Student: What is the target, and how does the starting antibody Fv sit on it? These are the sequences.

Target: MKFSVPEMSCGHCVATIEKAVKSVDPDAEIACDLASKTVEINSGSSASDMNVAIKEAGYDSSLLETA

Starting design: VH: EVKLQESGPGLVAPSQSLSITCTVSGFSLTDYLVNWVRQPPGKGLEWLGMIHIDGSTNYNSALKSRLSISKDNSKSQVFLKMNSLQTDDTARYYCARDGSLIEGTLEDYWGQGTSVTVSS VL: DIELTQSPASLAVSLGQRATISCRASKSVSGKYVSDLFWYQQKPGQPPKLLIYLADDRASGVPDRFWGSGSGTDFTLNIHPVEEEDAATYYCQHIDRTSITFGAGTKLEIK

Tutor: The target is a bacterial heavy metal transport/detoxification protein. All structures and binding changes here are computed predictions rather than observations. Numbering runs sequentially along each chain, and antibody residues are marked heavy or light.

In CDR-H3, heavy Asp98 rests against target Cys10, heavy Gly99 shares a backbone hydrogen bond with target Gly11, and heavy Leu101 covers target Val14, Ala15 and Glu18. Light Tyr33 and Val34 lie on the helical surface around target Ala20. Light Leu54, Asp56 and Asp57 gather around target Lys19, light Ile95 meets target His12, and light Arg97 forms a salt bridge with target Glu7.

Student: What happens with heavy I53W+G99N+L101Q+L106S?

Tutor: Predicted binding is reduced, so the starting design remains the incumbent, the best so far. No reliable pose emerges. Asparagine may distort the backbone that heavy Gly99 offers to target Gly11, and the polar replacements for leucine remove hydrophobic surface near target Ala15, but no single mutation can be blamed.

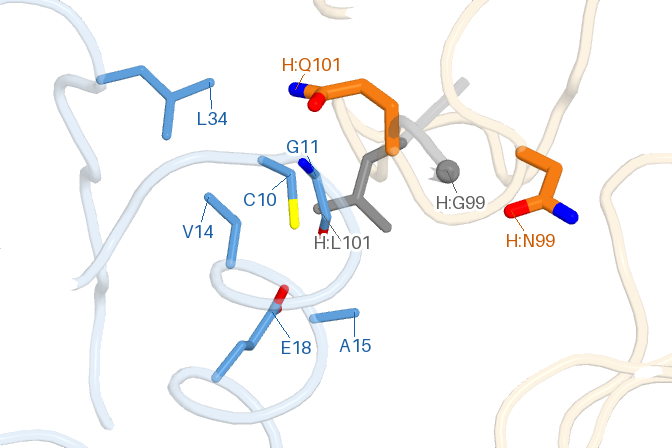
Heavy L101Q and G99N near target Gly11, Val14, Ala15 and Glu18, with old side chains gray, new ones orange and target residues blue. Only one of the repeated predictions is pictured each time, with dashes for its possible hydrogen bonds; the description keeps to bonds found in a majority of the models.

Student: And heavy D98E with light F38Y?

Tutor: The modelled interface improves, and this variant becomes the incumbent. Heavy Glu98, one carbon longer than aspartate, stays against target Cys10 and hydrogen bonds to the backbone of target Gly11. Light Tyr38 packs against and hydrogen bonds to target His12, which phenylalanine only grazes. The backbone of light Ile95 also gains a bond to that histidine. Either the extra reach or the new hydroxyl could be responsible, or both.

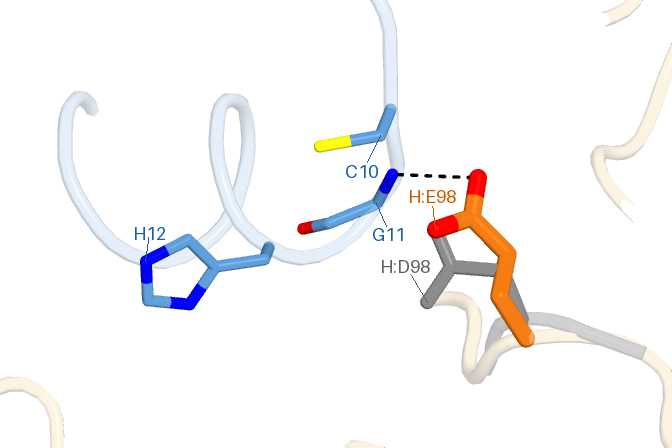
Heavy D98E beside target Cys10, Gly11 and His12, with the old binder laid onto the new pose.

Student: What about heavy S100V with light I95P?

Tutor: Predicted binding is essentially unchanged, and the incumbent stays. Heavy Val100 gains contact with target Gly11 and Val14. Light Pro95 still touches target His12 but loses the backbone hydrogen bond, so gains and losses may cancel.

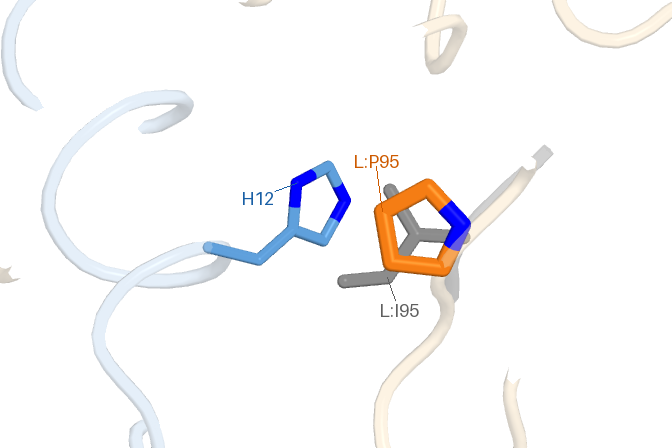
Light I95P beside target His12.

Student: How does heavy L101I with light L54F+D57P+R97A fare?

Tutor: It is a far poorer predicted binder, with no dependable pose. The mutations remove the charges that pair light Asp57 with target Lys19 and light Arg97 with target Glu7. That loss plausibly matters, though proline and a bulky phenylalanine could also disturb CDR-L2.

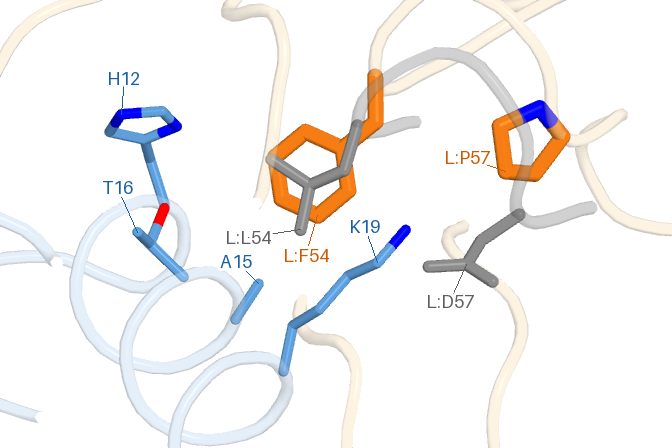
Light L54F and D57P near target Ala15, Thr16 and Lys19.

Student: And heavy L106V with light K32Q+V34Y+Y38F?

Tutor: By the model, this variant is much less likely to bind, and its placement is uncertain. Glutamine cannot keep the salt bridge from light Lys32 to target Glu56, and light Phe38 lacks the hydroxyl for target His12. Tyrosine may also crowd the spot where light Val34 meets target Thr16 and Lys19.

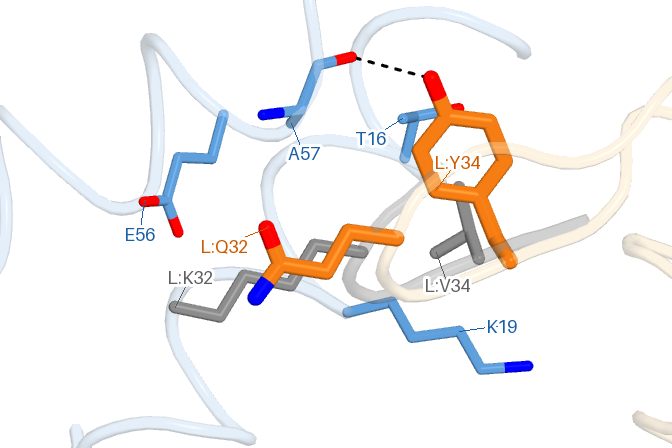
Light V34Y and K32Q near target Thr16, Lys19, Glu56 and Ala57.

Student: What does heavy H52K+I102S do?

Tutor: The modelled interface deteriorates. Heavy His52 only brushes target Ser9, and neither new side chain holds a contact, so local contacts explain little. The effect may be indirect, since light Lys32 and Tyr33 lose their polar links to target Glu56.

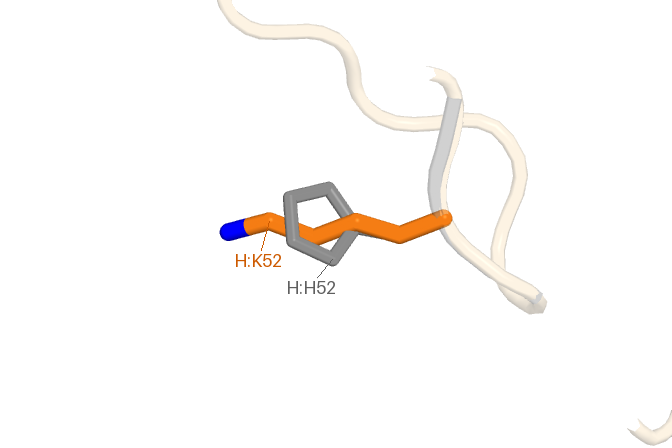
Heavy H52K, with the old binder laid onto the new pose and no target residue close enough to draw.

Student: How about light V34F+D56G?

Tutor: Predicted binding is greatly reduced. Light Phe34 keeps valine's contacts and adds target Ala57, but glycine gives up the salt bridge from light Asp56 to target Lys19. The backbone bond from light Leu54 to that lysine also disappears, suggesting that extra packing does not repay a looser hold on it.

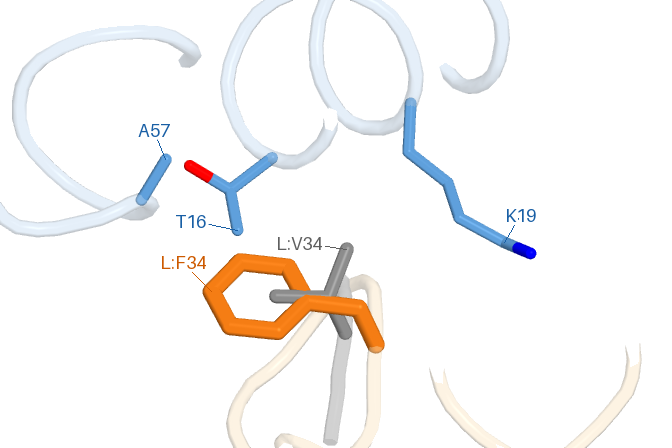
Light V34F near target Thr16, Lys19 and Ala57.

Student: And heavy E98F with light D57I?

Tutor: This is a much poorer predicted binder, which the model cannot place with confidence. Both mutations exchange a carboxylate for a hydrophobic group, presumably forfeiting the hydrogen bond to target Gly11 and a salt bridge to target Lys19.

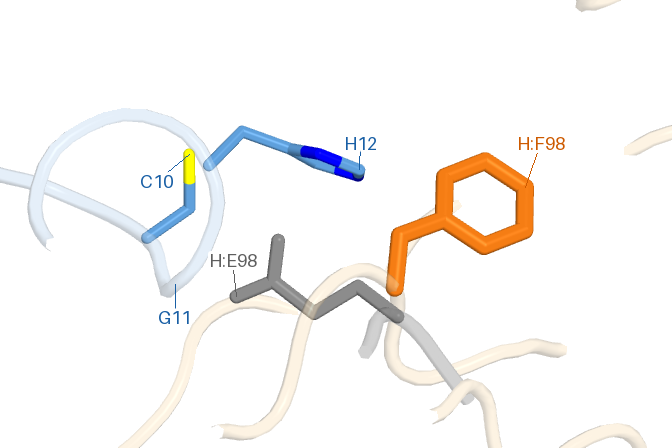
Heavy E98F beside target Cys10, Gly11 and His12.

Student: What comes of light Y38P+D56T?

Tutor: Predicted binding is sharply reduced, leaving no trustworthy pose. Proline lacks the ring and hydroxyl that light Tyr38 presents to target His12, while threonine lacks the charge that suits target Lys19. Either loss could account for it.

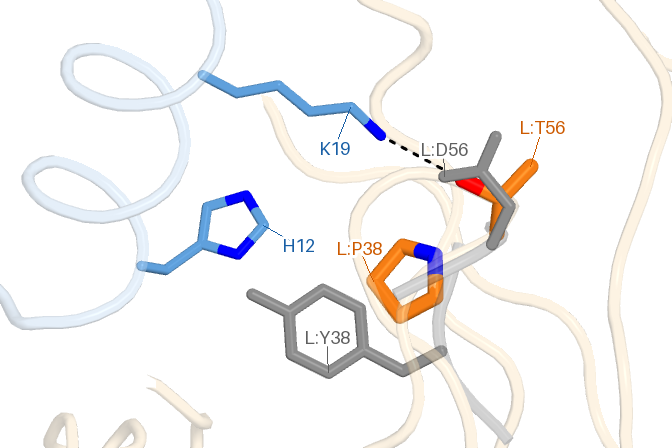
Light Y38P and D56T with target His12 and Lys19.

Student: And light L54Q+D56Y?

Tutor: The model makes it less likely to bind. Light Gln54 stays against target Ala15 and hydrogen bonds to target Thr16 and Lys19, but light Tyr56 finds no lasting partner. Neutral hydrogen bonds seem not to make up for the aspartate's salt bridge.

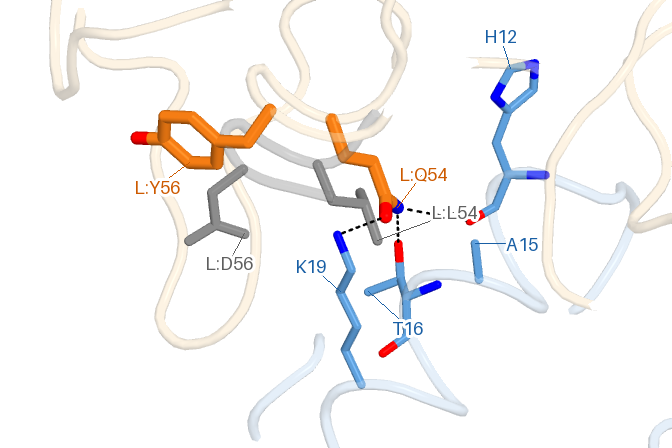
Light L54Q and D56Y near target Ala15, Thr16 and Lys19.

Student: What about heavy D31Y+E98L with light D36L+R97W?

Tutor: The modelled interface deteriorates markedly. Heavy Tyr31 reaches target Ala35, but heavy Leu98 loses the bond to target Gly11, and light Leu36 leaves target His12. Light Trp97 touches target Glu7 without arginine's salt bridge or its bond to the backbone of target Gly58. Hydrophobic side chains appear ill suited to these polar partners.

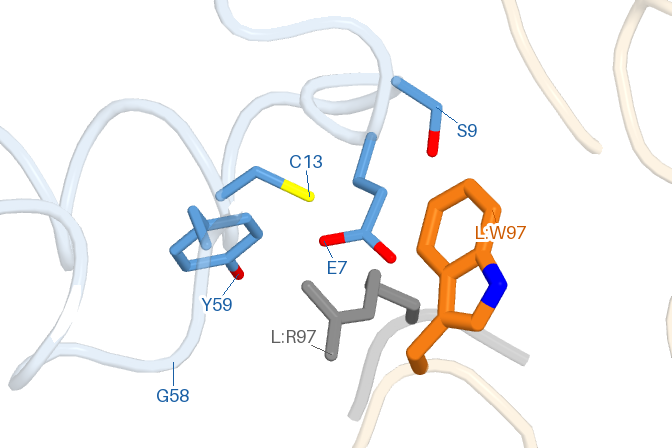
Light R97W near target Glu7, Cys13, Gly58 and Tyr59.

Student: How does heavy I53L+S100V+I102S+L106F fare?

Tutor: It is a better predicted binder and takes over as incumbent. Heavy Leu53 and Phe106 turn glancing contacts into packing against target Leu34 and Ala15, respectively. Heavy Val100 settles on target Gly11 and Val14, while heavy Ser102, like the isoleucine, has no stable contact. Closer nonpolar packing probably helps, although the mutations cannot be credited separately.

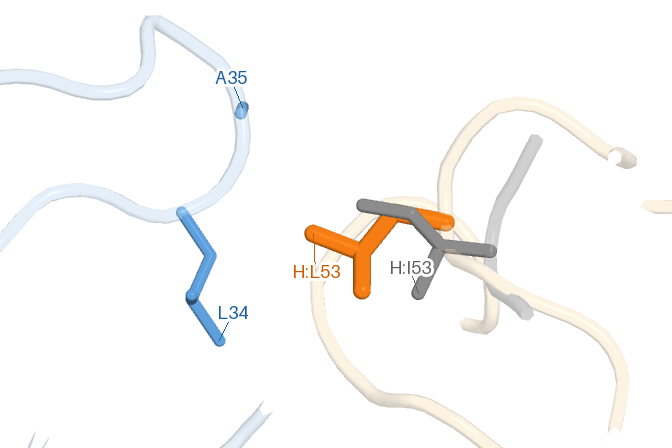
Heavy I53L beside target Leu34 and Ala35.

Student: And heavy T30S+D31P+E98F with light R97G?

Tutor: Binding is far less likely, by the model, and no convincing pose appears. Heavy Thr30 and Asp31 only skim the target. The likelier causes are losing heavy Glu98's bond to target Gly11 and light Arg97's hold on target Glu7, Gly58 and Tyr59.

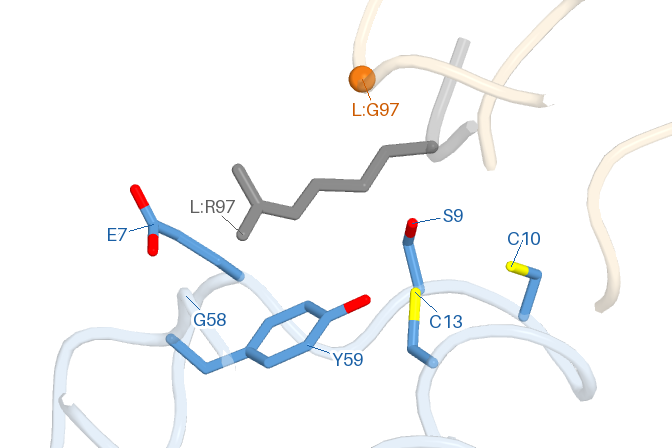
Light R97G near target Glu7, Gly58 and Tyr59.

Student: What happens with heavy L101S and light I95P?

Tutor: Predicted binding is improved, and both mutations pass into the incumbent. Their own contacts do not explain this: heavy Ser101 gives up target Ala15 and Glu18, and light Pro95 stays against target His12 without the backbone bond. However, heavy Glu98 gains a hydrogen bond to that histidine, and heavy Val100 reaches target Ala15. Perhaps the smaller serine lets CDR-H3 resettle. The same proline appears in an earlier neutral variant, so it may simply be tolerated.

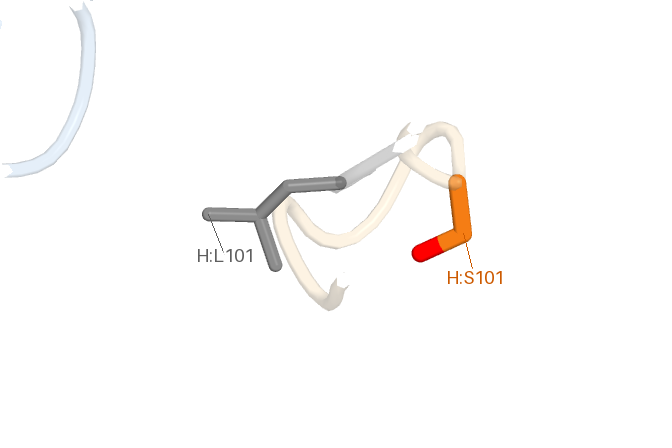
Heavy L101S, with the old binder laid onto the new pose and no target residue near enough to show.

Student: How about heavy H52N+L53W with light D36Q+R97W?

Tutor: The modelled interface deteriorates severely. Heavy Asn52 and light Gln36 preserve hydrogen bonds to target Ser9 and Thr16, respectively, and both tryptophans find packing. Yet light Trp97 loses the polar links to target Glu7 and Gly58, and heavy Glu98 loses its bond to target Gly11. Added bulk again seems a poor exchange for polar pairing.

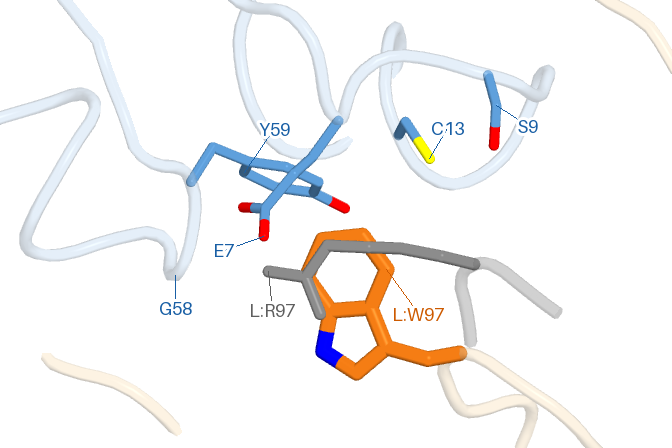
Light R97W among target Glu7, Cys13, Gly58 and Tyr59.

Student: And heavy L33A+H52K?

Tutor: This variant is a poorer predicted binder. Heavy Ala33 no longer reaches target Cys10, and heavy Lys52 touches target Ser9 without histidine's hydrogen bond to its backbone. Both variants carrying this lysine fare worse, which suggests it is unsuitable, though it never appears alone.

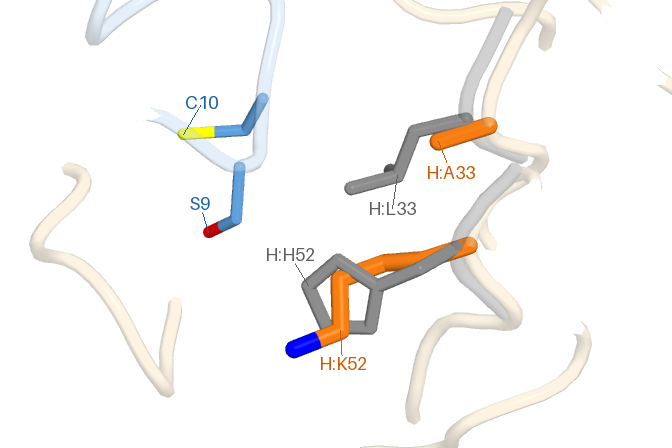
Heavy H52K and L33A beside target Ser9 and Cys10.

Student: Which design is best overall?

Tutor: It is the incumbent carrying heavy I53L+D98E+S100V+L101S+I102S+L106F and light F38Y+I95P. Its predicted binding is greatly improved over the start, with moderate confidence in the modelled interface.

Final design: VH: EVKLQESGPGLVAPSQSLSITCTVSGFSLTDYLVNWVRQPPGKGLEWLGMIHLDGSTNYNSALKSRLSISKDNSKSQVFLKMNSLQTDDTARYYCAREGVSSEGTFEDYWGQGTSVTVSS VL: DIELTQSPASLAVSLGQRATISCRASKSVSGKYVSDLYWYQQKPGQPPKLLIYLADDRASGVPDRFWGSGSGTDFTLNIHPVEEEDAATYYCQHPDRTSITFGAGTKLEIK

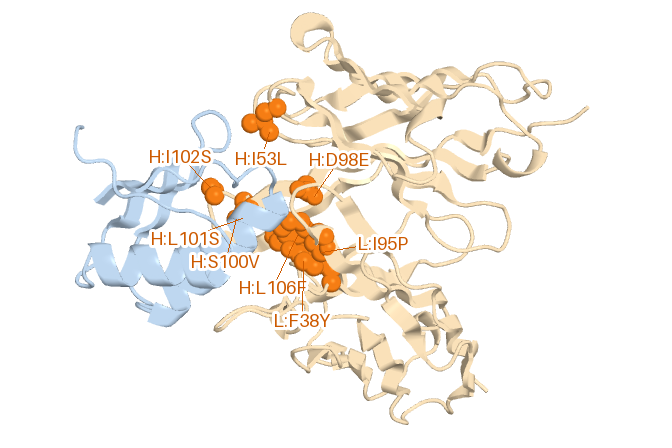
The whole final complex, with the target pale blue, the binder pale orange and side chains that differ from the start as orange spheres.

Student: So what does this target want from a binder?

Tutor: The predictions favor matched charges: light Asp56 and Asp57 around target Lys19, light Arg97 at target Glu7, and light Lys32 near target Glu56. Along target Ser9 to His12, they favor hydrogen bonding from heavy His52 and the long, acidic heavy Glu98, with light Tyr38 against the target histidine. Nonpolar side chains complete the fit, with heavy Leu33 on target Cys10, heavy Leu53 on target Leu34, and heavy Val100 and Phe106 along the helix from target Gly11 to Ala15. Heavy position 101 can be small.

Because the mutations come in groups, these preferences are inferences. Still, the predictions consistently disfavor variants that remove those salt bridges, make heavy position 98 hydrophobic, put lysine at heavy position 52, or replace light Val34 with an aromatic residue.